A minibinder for an ABC transporter-related protein

An arginine stood out among the largely hydrophobic strands of the binding site. It belonged to the target, an ABC transporter-related protein from the Terrabacteria group, possibly a single domain of it.

The target sequence: MLQTDSLFPWLTILDNCLLGLEIKKRKNPESVKNVIRLLDKYGLSEFKYKYPDSLSGGMKQRVALIRTLAINPSLLLLDEPYSALDYQTRLALSDDMYRIIKAEKKTAILITHDIAEAISMSDRVIVLSRRPANVKSIYEIKLSDKKNPIHNRKCIEFNDYYEKIWRDLDVYLQ

The starting 66-residue binder: SIIINWYNPDNKAAKEIDDGIRESFEKDGKTLEEALEELIEEFAERGDEEMAEFLEEFLEIVKRYQ

Structure prediction before any mutation:
């Protein structure tokens, strides 16, 4: 789960990113070097020895993702990572997170109520019913010019997927 | 209503989770919660504690969105 409020304010950015490695007893010169490389790759080199208070919300989100990536997880779980943020901020962070996850060649499960986010970020969308949650439908997302979430919202196929998923949700019974 | 998204399904563990979710869909009688509980037991029995913990977190999220 990635949330900006999960960073420990008394630890530097680097120390926050190393926590998982320390807990799992996998901290060594190579794993530390990898964390530093991730921070450098994603524009946080100048902030490694600073504290979370010196970062914007978007920078904190990026650090939280790098911390998760530091332990080389098999799978990422993202639970509505943007729900507390305004629309424009959510769009920018969604795009940023997608780029990082894709560049690091990771697999992720994103849990969201935002249909556009689901279509723009995913290879597959699974729609769940209300409690008890059952699979209602599964959509394989095939966009003819798939690139990044902002671009993907403009693809020809986007509206057809949106309409199908919208119908599967109980919004029309309100 | 929870929308679950997959990013890159080449991961073996992701494929097993996906198969379990699809089985829930095809059988009609199994909730996502039940499918996840079974997967948690399977991974725990194999000694894959990382994935069992991942699925426990996923299950807690599913329970909250109900």
């Amino acid at each position: 789960m990635l949330q900006t409020d999960s960073l420990f304010p008394w630890l530097t950015i680097l120390d926050n990113c190393l926590l998982g490695l320390e807990i799992k007893k996998r901290k060594n010169p190579e794993s530390v070097k990898n964390v530093i490389r991730l921070l450098d790759k994603y524009g946080l080199s100048e902030f490694k020895y600073k504290y979370p208070d010196s970062l914007s919300g978007g920078m904190k989100q990026r650090v939280a993702l790098i911390r998760t990536l530091a332990i080389n997880p098999s799978l990422l779980l993202l639970d509505e990572p943007y729900s507390a943020l305004d629309y424009q901020t959510r769009l920018a962070l969604s795009d940023d997170m997608y780029r990082i996850i894709k560049a690091e060649k990771k697999t992720a499960i994103l849990i969201t109520h935002d249909i556009a986010e689901a279509i723009s970020m995913s290879d597959r969308v699974i729609v769940l019913s209300r409690r008890p949650a059952n699979v209602k439908s599964i959509y394989e997302i095939k966009l003819s010019d798939k690139k990044n979430p902002i671009h993907n919202r403009k693809c020809i196929e986007f509206n057809d997927y949106y309409e199908k998923i919208w119908r599967d949700l109980d919004v029309y019974l309100q | 209503s929870i929308i679950i998204n997959w990013y890159n399904p080449d991961n073996k563990a992701a494929k097993e989770i996906d198969d379990g979710i699809r089985e829930s869909f095809e059988k009609d009688g199994k909730t996502l919660e039940e499918a996840l509980e079974e997967l948690i037991e399977e991974f725990a029995e194999r000694g894959d504690e990382e994935m069992a913990e991942f699925l426990e977190e996923f299950l807690e999220i599913v329970k909250r969105y109900q």

The binder laid its opening strand between two target strands, pairing with both backbones, while its helices covered neighboring side chains. Every structure and change in binding here came from computation, and none was measured. Replacements were always in the binder, and the contact partners named for them are the target's. Each candidate was made from, and compared with, the best so far, the working design.

The first candidate changed serine 1 to glycine and aspartate 18 to leucine. The serine had only grazed the target, while the aspartate formed a salt bridge with that arginine, Arg124. With both replacements present, the predicted hold loosened greatly. No reliable pose emerged, so losing the charge pair was only a possible cause.

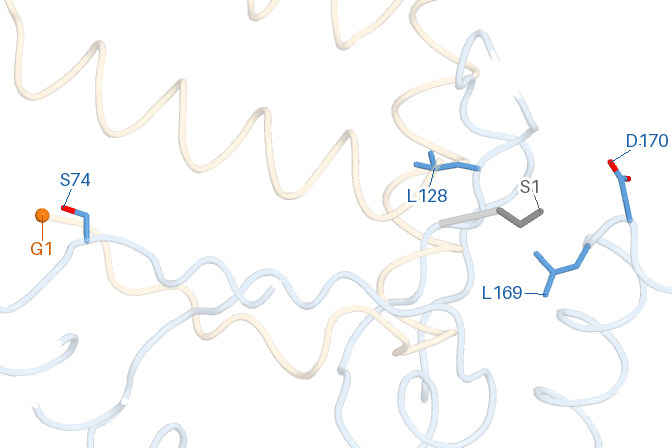
Serine 1 to glycine on the starting pose, with the old side chain gray, the new residue orange, and target residues including Leu128 and Leu169 blue. Dashes in these pictures mark polar contacts in a single prediction; the text counts only contacts that most of the models share.

Next came isoleucine 17 to glutamate, aspartate 18 to tyrosine and leucine 32 to aspartate. The isoleucine had brushed Leu75, the aspartate paired with Arg124, and the leucine rested against Leu128 and Ala133. The modelled association deteriorated sharply, again without a trustworthy pose. Removing a salt bridge and putting charge against nonpolar surface could both have contributed.

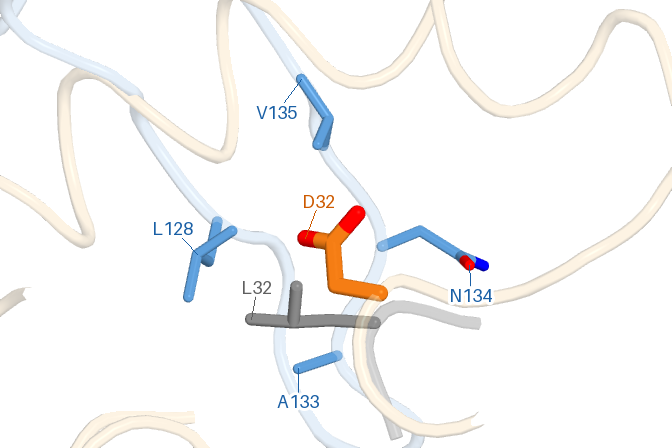
Leucine 32 to aspartate on the starting pose, beside target Leu128 and Ala133.

The third candidate combined isoleucine 2 to proline, asparagine 5 to alanine and tryptophan 6 to phenylalanine. The isoleucine had touched Ile111 and Leu128, the asparagine Leu110, Ala118 and Ser122, and the tryptophan Ile109, Arg124 and Ile126. Computed binding was far tighter, and this became the working design. All three kept their backbone pairing, with proline against Leu128, alanine against Leu110 and Ala118, and phenylalanine against Ile109 and Ile126. Compact nonpolar side chains may have seated the strand better, though none was tested alone.

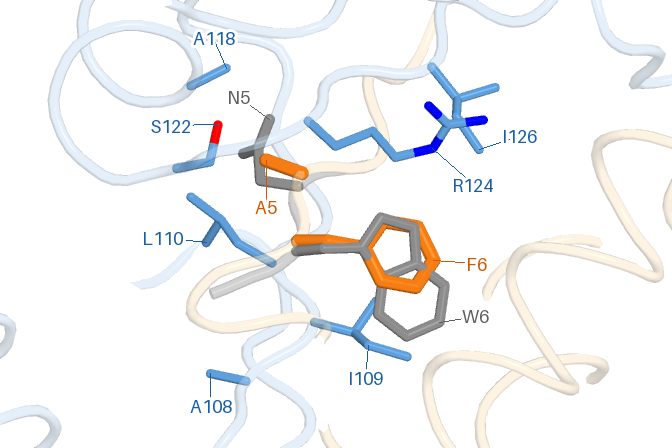
Tryptophan 6 to phenylalanine and asparagine 5 to alanine, among target Ile109, Leu110, Ala118 and Ile126.

Then came isoleucine 4 to methionine, alanine 5 to phenylalanine and proline 9 to arginine. The isoleucine had met Leu128, the alanine Leu110 and Ala118, and the proline Asp123. With these in place, the binder's hold was predicted to loosen. Methionine shifted to Ile109 and Ile126, phenylalanine reached additional residues including Met121 and Val125, and arginine left Asp123. The added bulk may have crowded the strand.

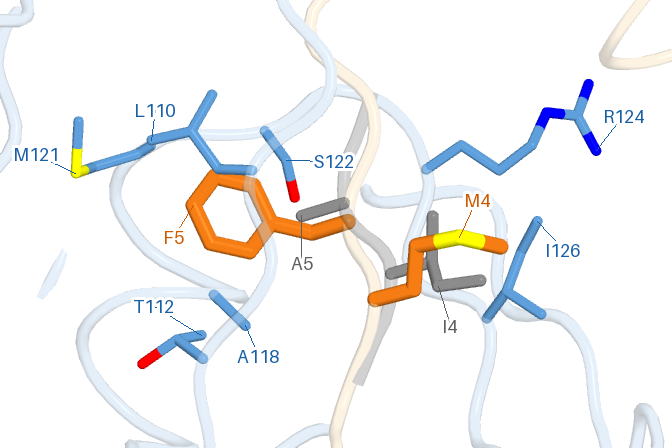
Alanine 5 to phenylalanine and isoleucine 4 to methionine, near target Leu110, Met121 and Ile126.

Another candidate changed isoleucine 4 to threonine, glutamate 53 to valine and tyrosine 65 to arginine. The isoleucine had paired with the Ile126 backbone, the glutamate skimmed Lys24, and the tyrosine hydrogen-bonded to Asp79 and Glu80. The predicted association seemed to deteriorate. Arginine formed salt bridges with both acids and valine found no lasting partner, while threonine lost the backbone pairing and the Leu128 contact, suggesting a disturbed strand.

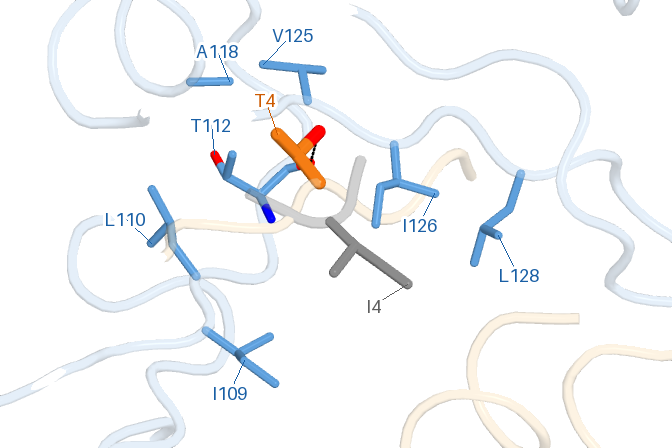
Isoleucine 4 to threonine, with target Ala118, Ile126 and Leu128.

Isoleucine 3 to methionine was tried with tyrosine 7 to isoleucine. Position 3 had touched Thr112, Ile115 and Leu169, and position 7 Tyr98, Ile101 and Lys102. Tighter binding was computed, and both replacements joined the working design. Methionine reached further, to residues including Ala118, Val125 and Val127, while the new isoleucine traded Lys102 for Ala108, Met121 and Ser122. Together they probably filled the hydrophobic space along the strand more completely.

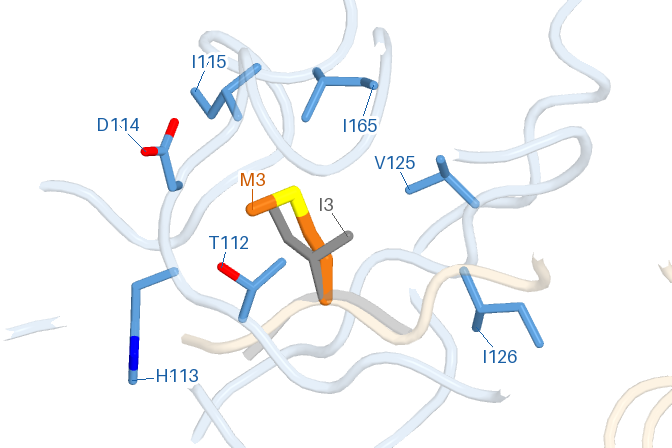
Isoleucine 3 to methionine, among target Thr112, His113, Ile115 and Val125.

The seventh candidate carried serine 1 to glycine, proline 9 to serine and phenylalanine 58 to leucine. The original serine had by now hydrogen-bonded to the Leu128 backbone, the proline lay against Asp123, and the phenylalanine covered Leu77, Ile109 and Ile111. The expected hold stayed about the same, so the working design stood. Hydrogen bonds from the new serine to Asp123 perhaps offset glycine's lost bond and leucine's failure to reach Ile109.

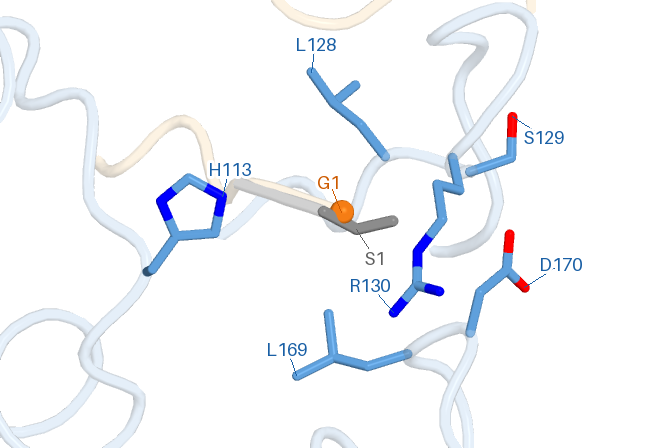
Serine 1 to glycine, near target His113, Leu128 and Arg130.

Lysine 30 to valine came with leucine 32 to lysine. The original lysine had hardly met Asn134, whereas the leucine lay against Leu128 and bonded through its backbone to Ala133. The modelled association deteriorated greatly. Valine made no stable contact, and the new lysine turned toward Asn134, giving up Leu128 and the backbone bond. A charged side chain probably suited this nonpolar patch poorly.

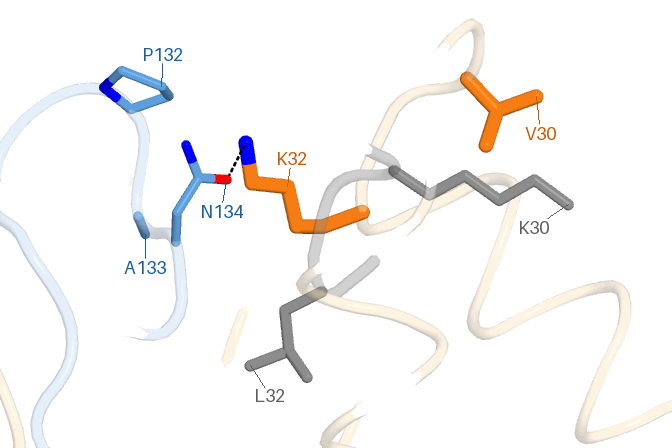
Leucine 32 to lysine and lysine 30 to valine, with the earlier binder overlaid on the new pose, beside target Pro132, Ala133 and Asn134.

Next were proline 2 to lysine and asparagine 8 to aspartate. The proline had touched His113 and Leu128, and the asparagine's hydrogen-bond partners included Lys102 and Lys106. Computed binding was essentially unaltered, and neither was kept. Lysine formed a salt bridge with Glu80, and aspartate another with Lys102. The cost of shedding water, along with aspartate's closeness to the negative Asp123, may have cancelled the gains.

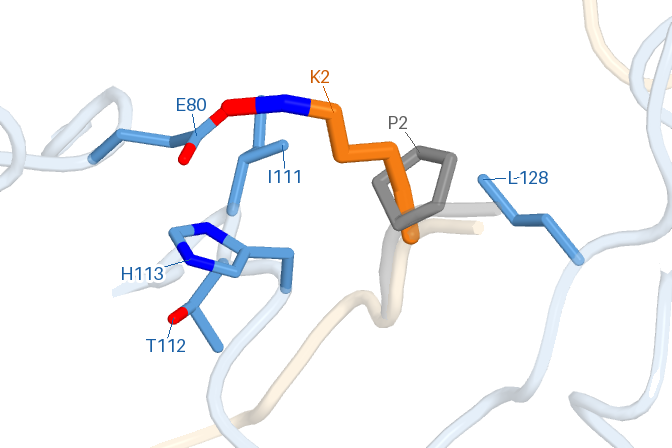
Proline 2 to lysine, with target Glu80, His113 and Leu128.

The tenth candidate joined serine 1 to glycine, phenylalanine 58 to leucine and tyrosine 65 to asparagine. The serine had bonded to Leu128, the phenylalanine covered Leu77, Ile109 and Ile111, and the tyrosine bonded to Asp79. With all three replaced, the predicted hold scarcely moved, and the working design remained. Glycine and asparagine made only glancing contact, and leucine again missed Ile109, so the lost interactions were apparently dispensable.

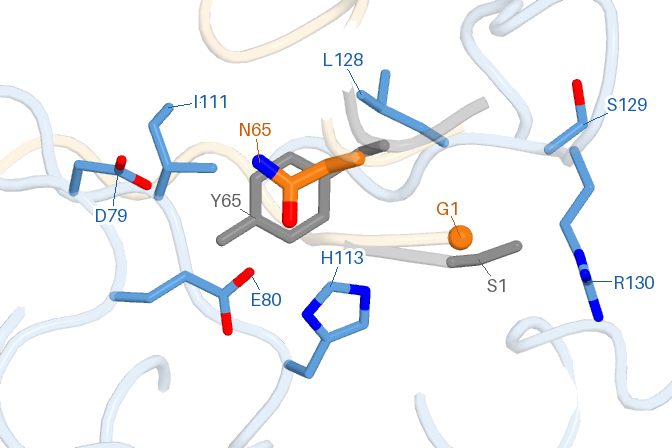
Serine 1 to glycine and tyrosine 65 to asparagine, near target Asp79, Glu80 and Leu128.

Isoleucine 4 to valine, alanine 5 to methionine and tyrosine 65 to arginine followed. The old residues had contacted Leu128, Leu110 and Asp79 respectively, among others. The modelled association seemed to hold, and nothing was carried forward. Valine preserved isoleucine's contacts, methionine extended to Met121 and Ser122, and arginine formed a salt bridge with Asp79. Flexible methionine may have fitted position 5 more easily than a rigid ring, though the accompanying replacements differed.

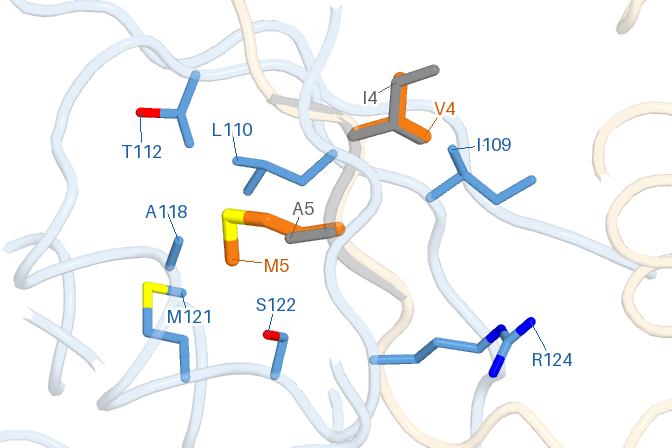
Alanine 5 to methionine and isoleucine 4 to valine, among target Leu110, Ala118 and Met121.

Another candidate changed serine 1 to arginine, methionine 51 to glutamate and glutamine 66 to methionine. The serine and glutamine had bonded to the backbones of Leu128 and Ala133 respectively, while the methionine grazed Ser74 and Leu75. Weaker binding was computed. Glutamate bonded to Ser74 and the new methionine's backbone to Arg131, but arginine sat beside the positive Arg130, and binder Leu32 lost its packing against target Ala133. Either could have outweighed the new bonds.

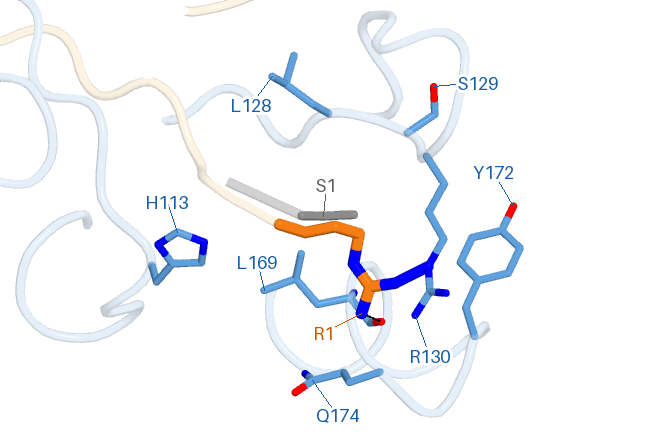
Serine 1 to arginine, near target His113, Arg130 and Leu169.

Serine 1 to isoleucine was paired with leucine 32 to arginine. Both old residues had engaged Leu128, and the leucine also Ala133. With this pair present, the predicted hold loosened greatly. Isoleucine made little contact, and arginine kept both neighbors but lost the backbone bond to Ala133. Binder Thr31 also lost contacts with target Pro132 and Asn134, suggesting an unsettled binder loop.

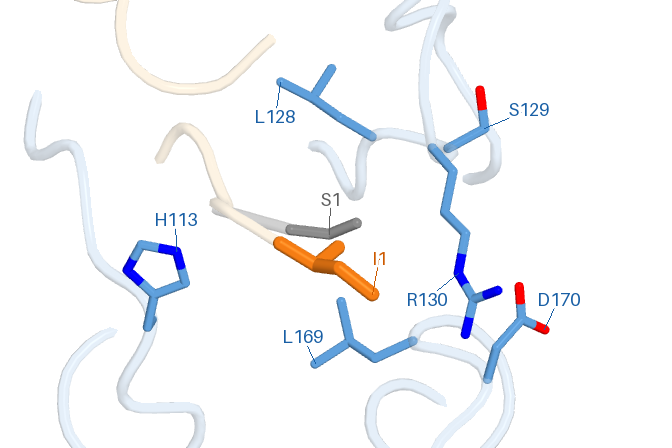
Serine 1 to isoleucine, beside target Leu128, Arg130 and Leu169.

Then came serine 1 to glutamate, asparagine 8 to tryptophan and threonine 31 to leucine. The serine had bonded to Leu128, the asparagine to Lys102, Lys106, Thr107 and Asp123, and the threonine's backbone to Asn134. The modelled association deteriorated sharply. Of those bonds only the one to Asp123 survived, and binder Leu32 again lost its packing against target Ala133. The damage plausibly came from several places at once.

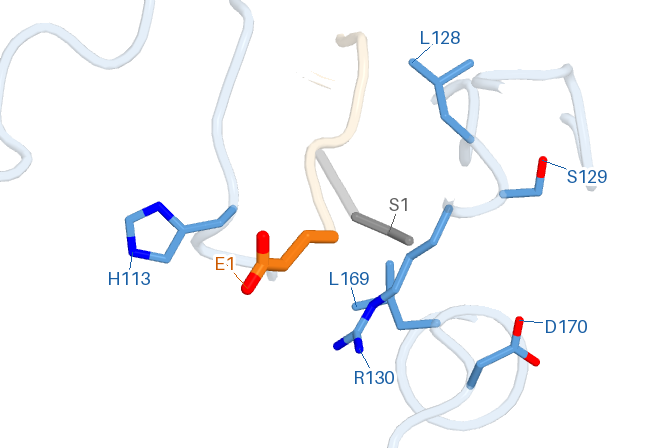
Serine 1 to glutamate, with target His113, Leu128 and Arg130.

Arginine 22 to glycine came with arginine 64 to glutamine. The former had rested on Ile138 near the positive Arg124, and the latter formed a salt bridge with Asp79. Computed binding was about the same, and the working design was retained. Neither new residue kept a steady contact. The arginines may have contributed little, or relief of repulsion may have balanced the losses.

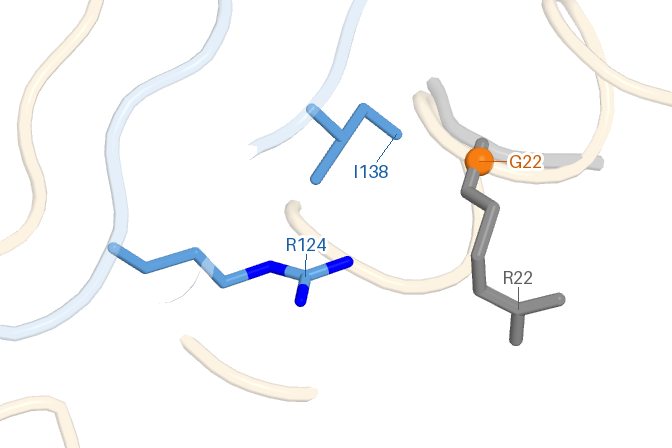
Arginine 22 to glycine, beside target Arg124 and Ile138.

Serine 1 to tryptophan was combined with asparagine 8 to serine. The original serine had bonded to Leu128, and the asparagine to partners including Lys102 and Lys106. With both replaced, the binder's hold was expected to loosen. Tryptophan leaned on Arg130 without the Leu128 bond, and the new serine kept its Lys102 bond but missed Lys106. Either loss might have mattered.

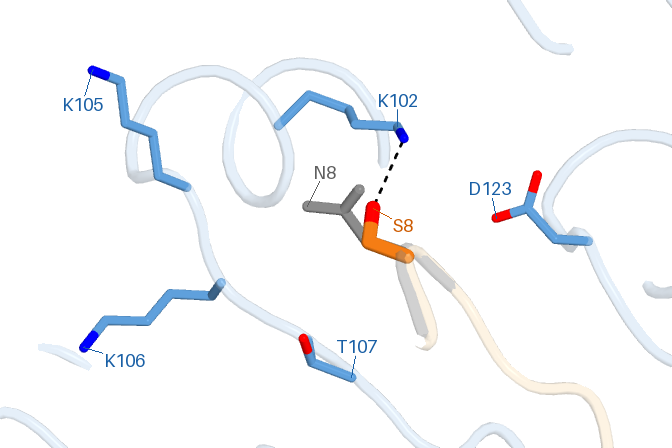
Asparagine 8 to serine, among target Lys102, Lys106, Thr107 and Asp123.

The best design overall was the sixth candidate, predicted to bind far better than the start. It carried isoleucine 2 to proline, isoleucine 3 to methionine, asparagine 5 to alanine, tryptophan 6 to phenylalanine and tyrosine 7 to isoleucine.

Its sequence: SPMIAFINPDNKAAKEIDDGIRESFEKDGKTLEEALEELIEEFAERGDEEMAEFLEEFLEIVKRYQ

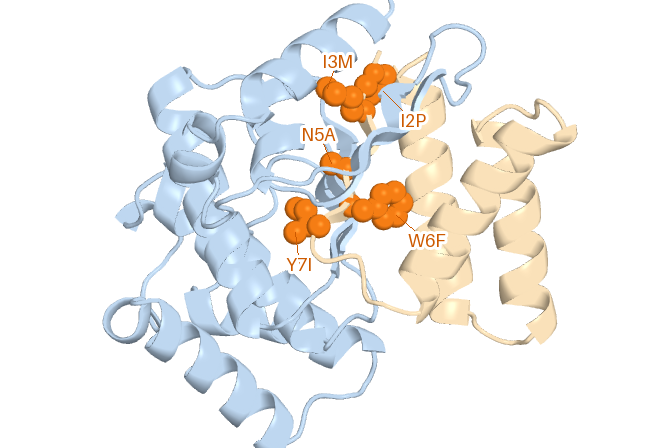
The final complex, with the target pale blue, the binder pale orange, and side chains differing from the start as orange spheres.

The predictions favored a binder strand with intact backbone pairing and nonpolar side chains: Pro2 leading into a long Met3, isoleucine or valine at position 4, a small or flexible residue at 5, then Phe6 and Ile7. Beyond the strand, they favored keeping the binder's polar Asn8, with aspartate tolerated, its Asp18 opposite target Arg124, and its Thr31 and Leu32 against the target loop around Ala133. Binder positions 22, 58, 64 and 65 were more forgiving, and extra salt bridges brought no evident gain.

Because replacements always came in groups, the warnings remained inferences. The predictions argued against charge at binder position 32, loss of the acid at 18, larger residues at 1, methionine or threonine at 4, and an aromatic ring at 5.